A tyrosine sits in a loop of the target, a putative host cell surface-exposed lipoprotein with an Ltp-like HTH region, from the Terrabacteria group. This ring and the nearby helices formed the site for a 94-residue minibinder. Every structure and every effect on binding described here was predicted by a model, and none was measured.

Target sequence: MIKAATYSKTMHMSKQGIYDQLTSEYGEKYSTEAAQYAVDNLKADYNANALAKAKDYQTNMAMSPESIREQLTSTAGEKFTPEEAGYAIQHLNQ

Starting binder: MSELERIFKEAKEKQSKKSPKELEGKIEELAKAFARLLKKLNPEDDEAVEAYAKTFFAGYFKGEPAPISTLSFMMIVASFSEEDKEEFAKLLLQ

Co-folded model of the target and the binder:
């Protein structure tokens, strides 16, 4: 019953996005310490998640790679690290 | 996607006029519907999916930052069948 695994595997969220969901008043309402422990111990492939999101944006929104990079790292967007977004853009079309 | 963007914006305008109690009930209704419709495509833990949707709509209808981007949420709704998208749109606008 680990909700963090669903956010990673099904929703393809970033580490920061999962943390924010776990601590949200309308979400799981974890303490900052509990949320940090959960994301630090989660077995997740955030490069793969960033790539999955990039493909979705390209397909569904017809976004350019550079617009996708901005959306992936934005605090108003997906909150991936620059390194994760770079991986996604590098692998987007193979 | 432009149709979903229009529906979501209209829903935000309509739902923001509700009292806090009415809005919380609407958020609960939408979260349950989202989980039910997504389960048709991806059998997942309903509690995590409901929390995901509650967090999104709480931020969206109140104009607050949320852990989940609006574009990411709309892309999931876009993956529903046409009948399910229409059902969800009706709930959004009620």

In the starting complex, binder helix 3 lay against that tyrosine, Y26, and against target Y7, M11 and Q21. Helix 2 and the following loop reached target K3, T10 and M11, while helix 4 covered a patch around target Y57 and M61. Each variant was made from the template, the best design up to that point.

The first variant was L38F/E44T. Binder L38, in helix 2, had rested on target M11, and the loop residue E44 had hydrogen bonded to target T10. Computed binding went up, and the variant became the template. F38 spanned both target T10 and M11, whereas T44 only brushed target T6 and T10. The broader ring may have outweighed the lost hydrogen bond, but the two mutations were not separated.

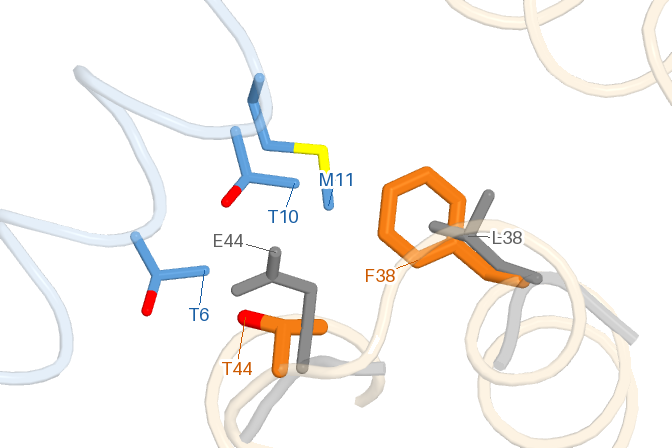
L38F/E44T beside target T6, T10 and M11, with old side chains in gray, new ones in orange and target residues in blue. These views use one predicted model apiece and draw its polar contacts as dashes; some don't hold up in repeat predictions, and the text doesn't count them.

In T44Y/A48Y, tyrosines replaced the lightly engaged T44 and a helix 3 alanine that had nestled against target K3, T6 and Y7. Computed binding fell sharply, and the template was kept. Y44 found no steady partner. Y48 lay on target T6, Y7 and T10, hydrogen bonding to T10, while binder F38 lost its contact with that threonine. A large ring in place of a methyl group probably shifted the fit.

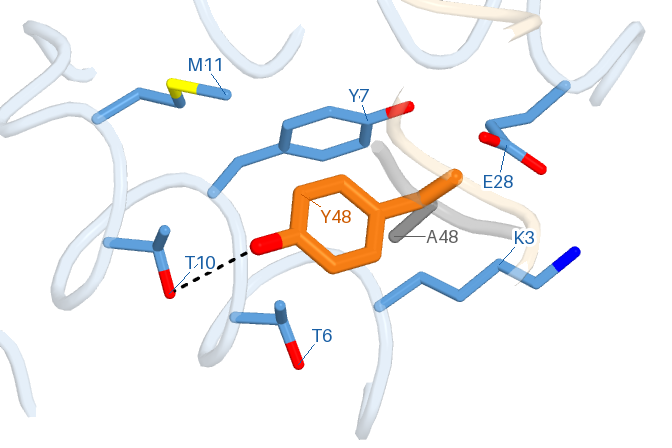
A48Y among target K3, T6, Y7 and T10.

A51K changed another helix 3 alanine, which had been linked to target Q21 by a backbone hydrogen bond. The mutation was expected to reduce affinity greatly and was discarded. The binder could no longer be placed on the target with confidence, so no new contacts could be assigned. There may have been too little room for a long, charged side chain.

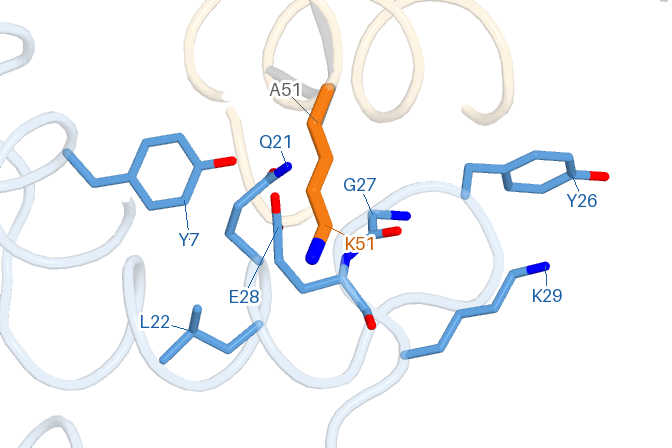
A51K laid onto the template's pose, near target Y7, Q21, Y26 and E28.

M1Y replaced the binder's N-terminal methionine, which had leaned on target M61. Computed binding went down steeply, so methionine stayed. The tyrosine touched the same target residue, and the contacts did not explain the loss.

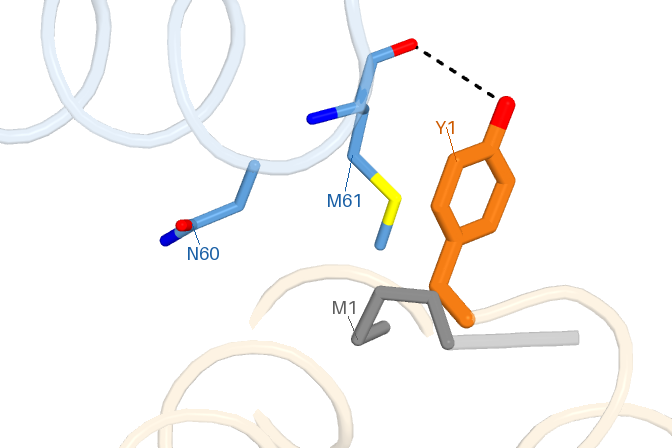
M1Y next to target N60 and M61.

P67L/S72I altered a loop proline lying on target D20 and Q21 and a helix 4 serine hydrogen bonded to target K53. A large drop in predicted affinity ruled the pair out. Both new side chains merely grazed the target, and binder S69 lost its hold on target G77 and E78. Bulky hydrocarbon groups seemed poorly matched to this largely charged surface, although either mutation could have been responsible.

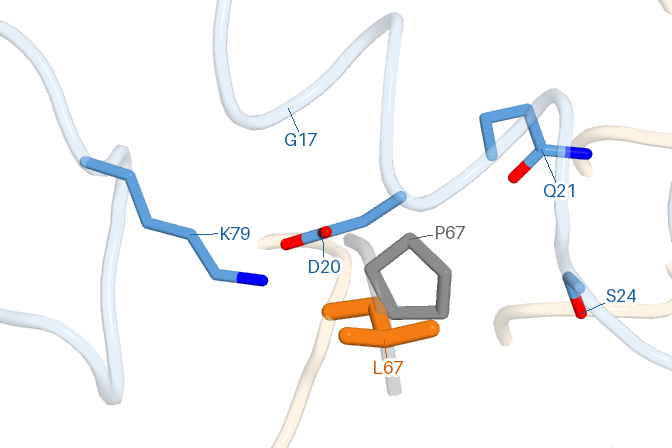
P67L with target D20, Q21, S24 and K79.

M75Q concerned a helix 4 methionine that had lain across target D56, Y57, N60 and M61. It was expected to enhance affinity and was carried forward. Glutamine kept the packing against D56, Y57 and M61 and formed a hydrogen bond to N60. Similar in length to methionine but polar at the tip, it plausibly suited this mixed patch. Contacts also shifted elsewhere: binder T44 and D46 settled onto target T6 and I2, and binder E64 replaced K62 as the hydrogen bond partner of target Y26.

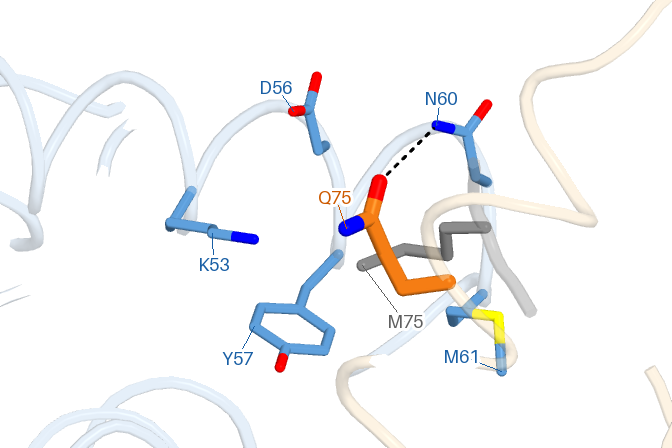
M75Q against target D56, Y57, N60 and M61.

A58L enlarged the helix 3 residue that touched target Y26. Computed binding hardly moved, and the template stood. Leucine met the same ring, while the backbone hydrogen bond between binder A51 and target Q21 disappeared. The extra carbons apparently found little more to bury.

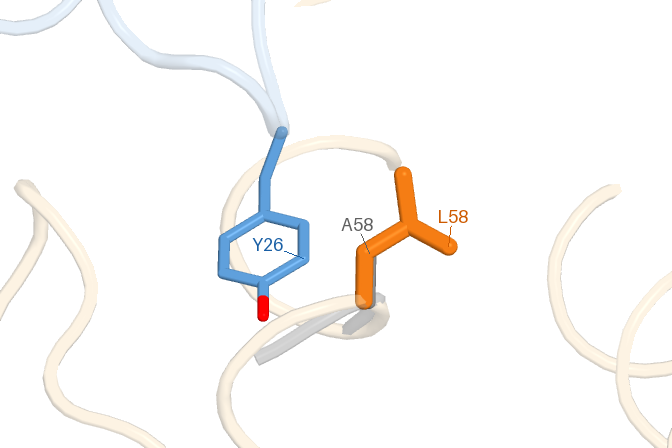
A58L beside target Y26.

S72D put a carboxylate in place of a serine that, in the current template, hydrogen bonded to target Y57, Q71 and E78. Predicted affinity was about the same, and serine was retained. D72 formed a salt bridge with target K53 but also sat close to the negative charge of target E78. Attraction and repulsion may have roughly cancelled.

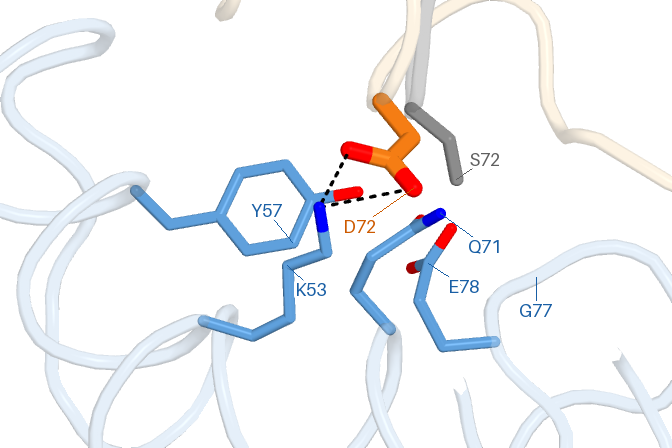
S72D among target K53, Y57, Q71 and E78.

T55I/L71I introduced isoleucines into helices 3 and 4. Binder T55 had hydrogen bonded to target Q21, and binder L71 had rested on target M63 and Q71. Computed binding went down, and neither mutation was kept. I55 contacted target Q21, Y26 and G27, and I71 contacted target Y57 and Q71. Isoleucine has no hydroxyl, and the loss of the bond to Q21, along with the backbone hydrogen bonds at binder A48 and A51, may have outweighed the added packing.

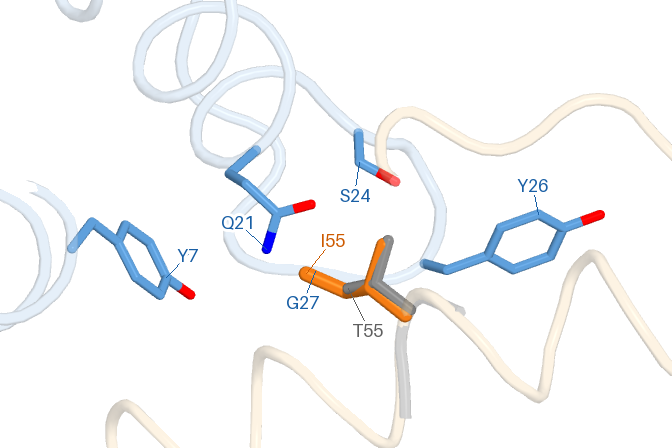
T55I near target Q21, Y26 and G27.

Y52T/L71I combined the same replacement of L71 with a change to the helix 3 tyrosine that covered target Y7, M11 and M13. The pair was expected to reduce affinity and was set aside. T52 reached only M11, while I71 lay against target Y57 and M61. Lost aromatic surface was a likely cause, though L71I, present in both weakened variants, could also have contributed.

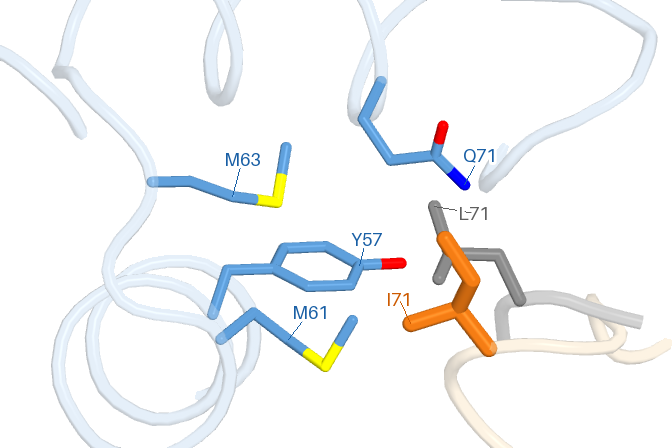
L71I with target Y57, M61, M63 and Q71.

In P67V/S79P, the binder's loop proline had touched target D20, Q21 and S24, with a backbone hydrogen bond to target K79, and the helix 4 serine had scarcely reached target N60. Computed binding was essentially unchanged, as was the template. V67 kept the D20 contact and the backbone bond. P79 settled against N60, but binder Q75 traded its side-chain hydrogen bond to that residue for a backbone one. Small gains and losses seem to have balanced.

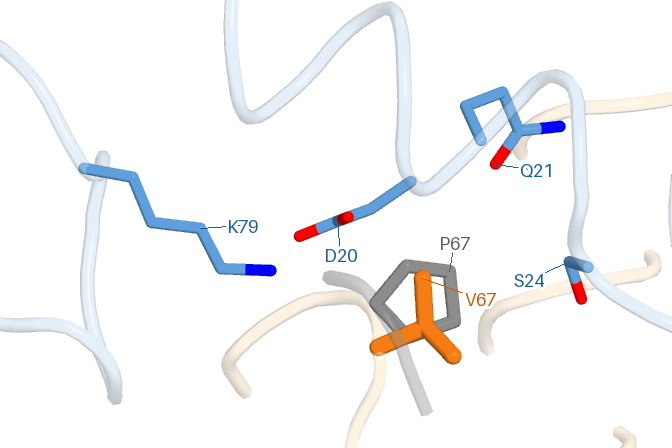
P67V facing target D20, Q21, S24 and K79.

D46T replaced a loop aspartate that lay against target I2 and T6 and hydrogen bonded to the latter. The mutation was predicted to be neutral and was not adopted. Threonine made no lasting contact with the target, which suggested that the aspartate's interactions had contributed little.

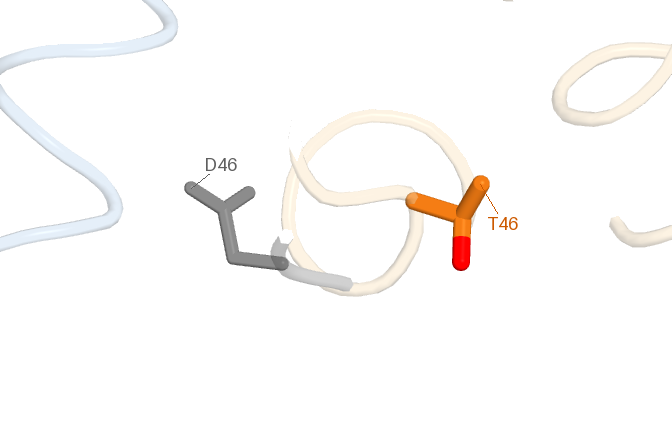
D46T, with the old binder laid onto the new pose and no target residue close enough to draw.

T44Y was then made alone, on a template whose T44 sat against target T6 and T10. Computed binding declined, and threonine stayed. The tyrosine only skimmed T10, and binder D46 came away from target I2, so a compact residue appeared to fit this loop better. The steeper fall with T44Y/A48Y suggested that A48Y had done harm of its own, although the templates differed.

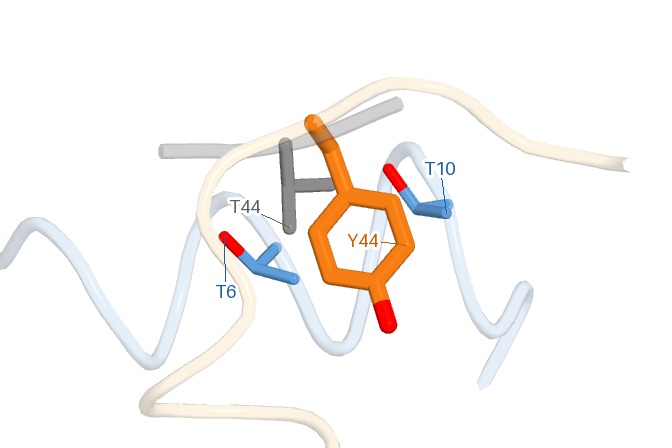
T44Y beside target T6 and T10.

E47D/P65K changed two binder loop residues with only glancing contacts, E47 with target K3 and P65 with target Y26. Computed binding rose, and both mutations entered the template. D47 formed a salt bridge with K3, as E47 had in the starting design, while K65 remained at the fringe of Y26. The shorter acid may have held its charge more steadily against the lysine, but a contribution from P65K could not be excluded.

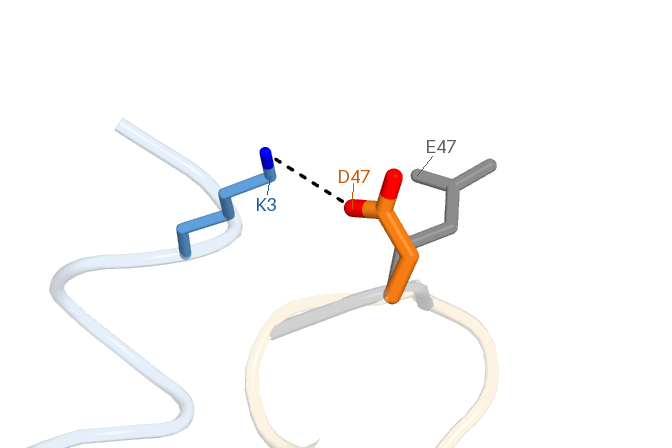
E47D next to target K3.

T44E/Q75M restored two starting residues. Binder T44 had rested on target T6 and T10, and Q75 had joined packing around target Y57 with a hydrogen bond to target N60. The reversion was expected to reduce affinity and was rejected. E44 kept the packing and hydrogen bonded to T10, whereas M75 kept the packing but lacked the bond to N60. Together with the earlier gain from M75Q alone, this pointed to the value of the amide.

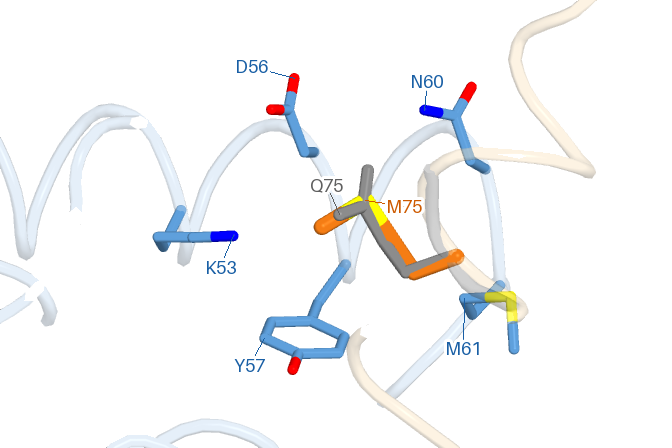
Q75M against target D56, Y57, N60 and M61.

A58S/K62M altered two helix 3 residues facing target Y26, the alanine in direct contact and the lysine only just within reach. Predicted affinity stayed level, and the template was retained. S58 still lay on the ring, and M62 remained marginal. As with A58L, position 58 appeared tolerant of changes in size and polarity.

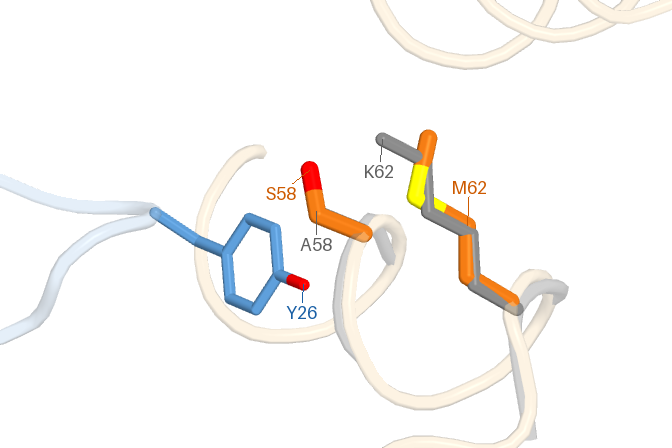
A58S/K62M around target Y26.

Y52Q exchanged the binder tyrosine, now lying on target M11 and M13, for a flexible amide. Computed binding dropped a long way, and tyrosine was kept. Q52 touched target Y7 and M11 and hydrogen bonded to target T10, but it did not reach M13, and binder F38 lost contact with M11. Both replacements tried at position 52 gave up M13, consistent with a need for a broad ring against the two nonpolar methionines.

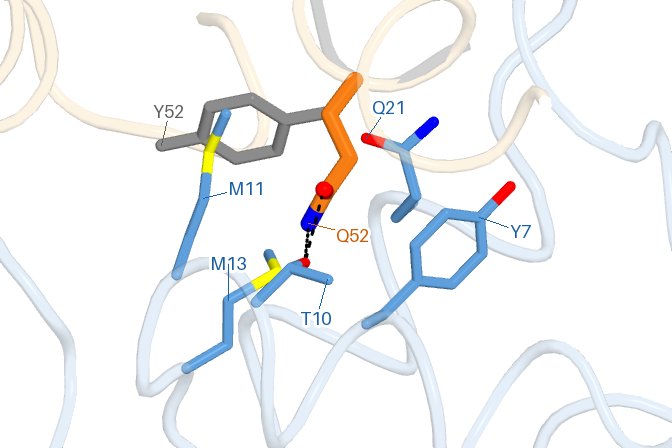
Y52Q among target Y7, T10, M11 and M13.

S69R/L71D placed charges at a loop serine hydrogen bonded to target Q71 and at the leucine seated on target Y57, M63 and Q71. Computed binding went down, and the pair was dropped. R69 made a main-chain hydrogen bond with the backbone of target A76, but D71 hardly engaged the target. A short carboxylate was probably a poor substitute for leucine on this mostly nonpolar patch, though its effect was not isolated.

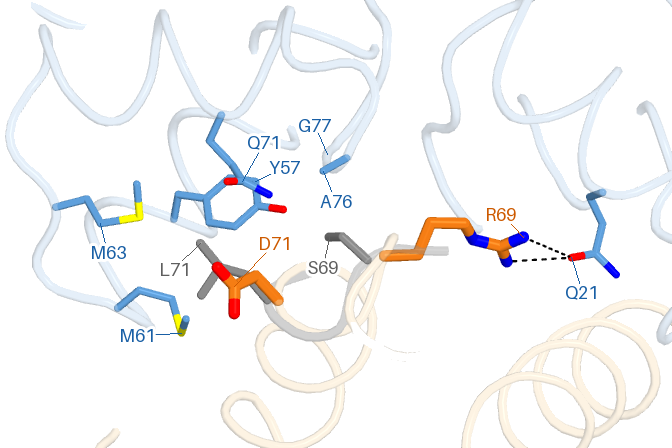
S69R/L71D near target Y57, M63, Q71 and A76.

T44E/Q75K revisited the binder threonine on target T6 and T10 and the glutamine on target D56, Y57, N60 and M61. It was expected to reduce affinity severely and was not kept. E44 again hydrogen bonded to T10. K75 formed a salt bridge with D56 but left Y57, N60 and M61, and the salt bridge between binder D47 and target K3 also vanished. This variant differed from T44E/Q75M only at position 75, so lysine fared worse there than methionine, probably because the charge pair could not repay the lost packing.

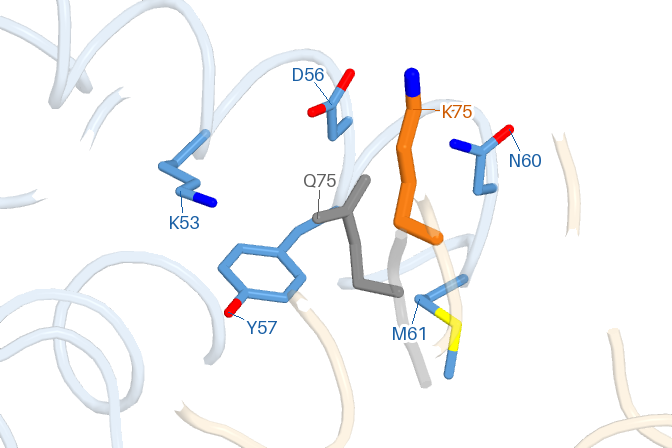
Q75K with target D56, Y57, N60 and M61.

The best design overall was therefore L38F/E44T/E47D/P65K/M75Q. Its computed binding was far above that of the starting binder, and its interface was predicted with confidence.

Final binder: MSELERIFKEAKEKQSKKSPKELEGKIEELAKAFARLFKKLNPTDDDAVEAYAKTFFAGYFKGEKAPISTLSFMQIVASFSEEDKEEFAKLLLQ

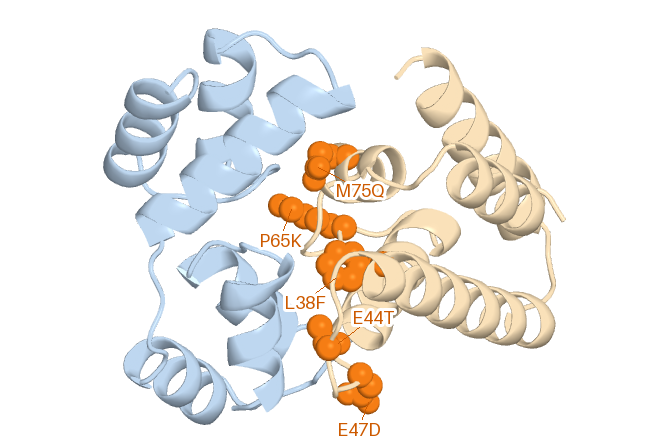
The final complex, with the target in pale blue, the binder in pale orange and the side chains that differ from the start as orange spheres.

Taken together, the predictions favored a binder that covered two methionine-containing patches and met their polar edges with side chains of suitable length. Around target M11, they favored an aromatic ring at binder position 52, supported by F38 and a compact T44, which were gained together. A short acid at position 47 paired with target K3, though its benefit was seen only alongside P65K. Along helix 3, the preferred designs kept alanines at 48 and 51 and a hydroxyl at 55 for target Q21. Around target Y57, M61 and M63, they kept leucine at binder position 71 and glutamine at 75, which both packed and hydrogen bonded to target N60.

Binder positions 46, 58 and 62 tolerated the mutations tried, as did 67 with valine and 72 with aspartate. The predictions disfavored large side chains at 44, 48 and 51, removal of the ring at 52, leucine at 67 combined with isoleucine at 72 and, for no evident reason, tyrosine at position 1. They also argued against trading broad packing for a new hydrogen bond or salt bridge, as happened with glutamine at 52 and lysine at 75.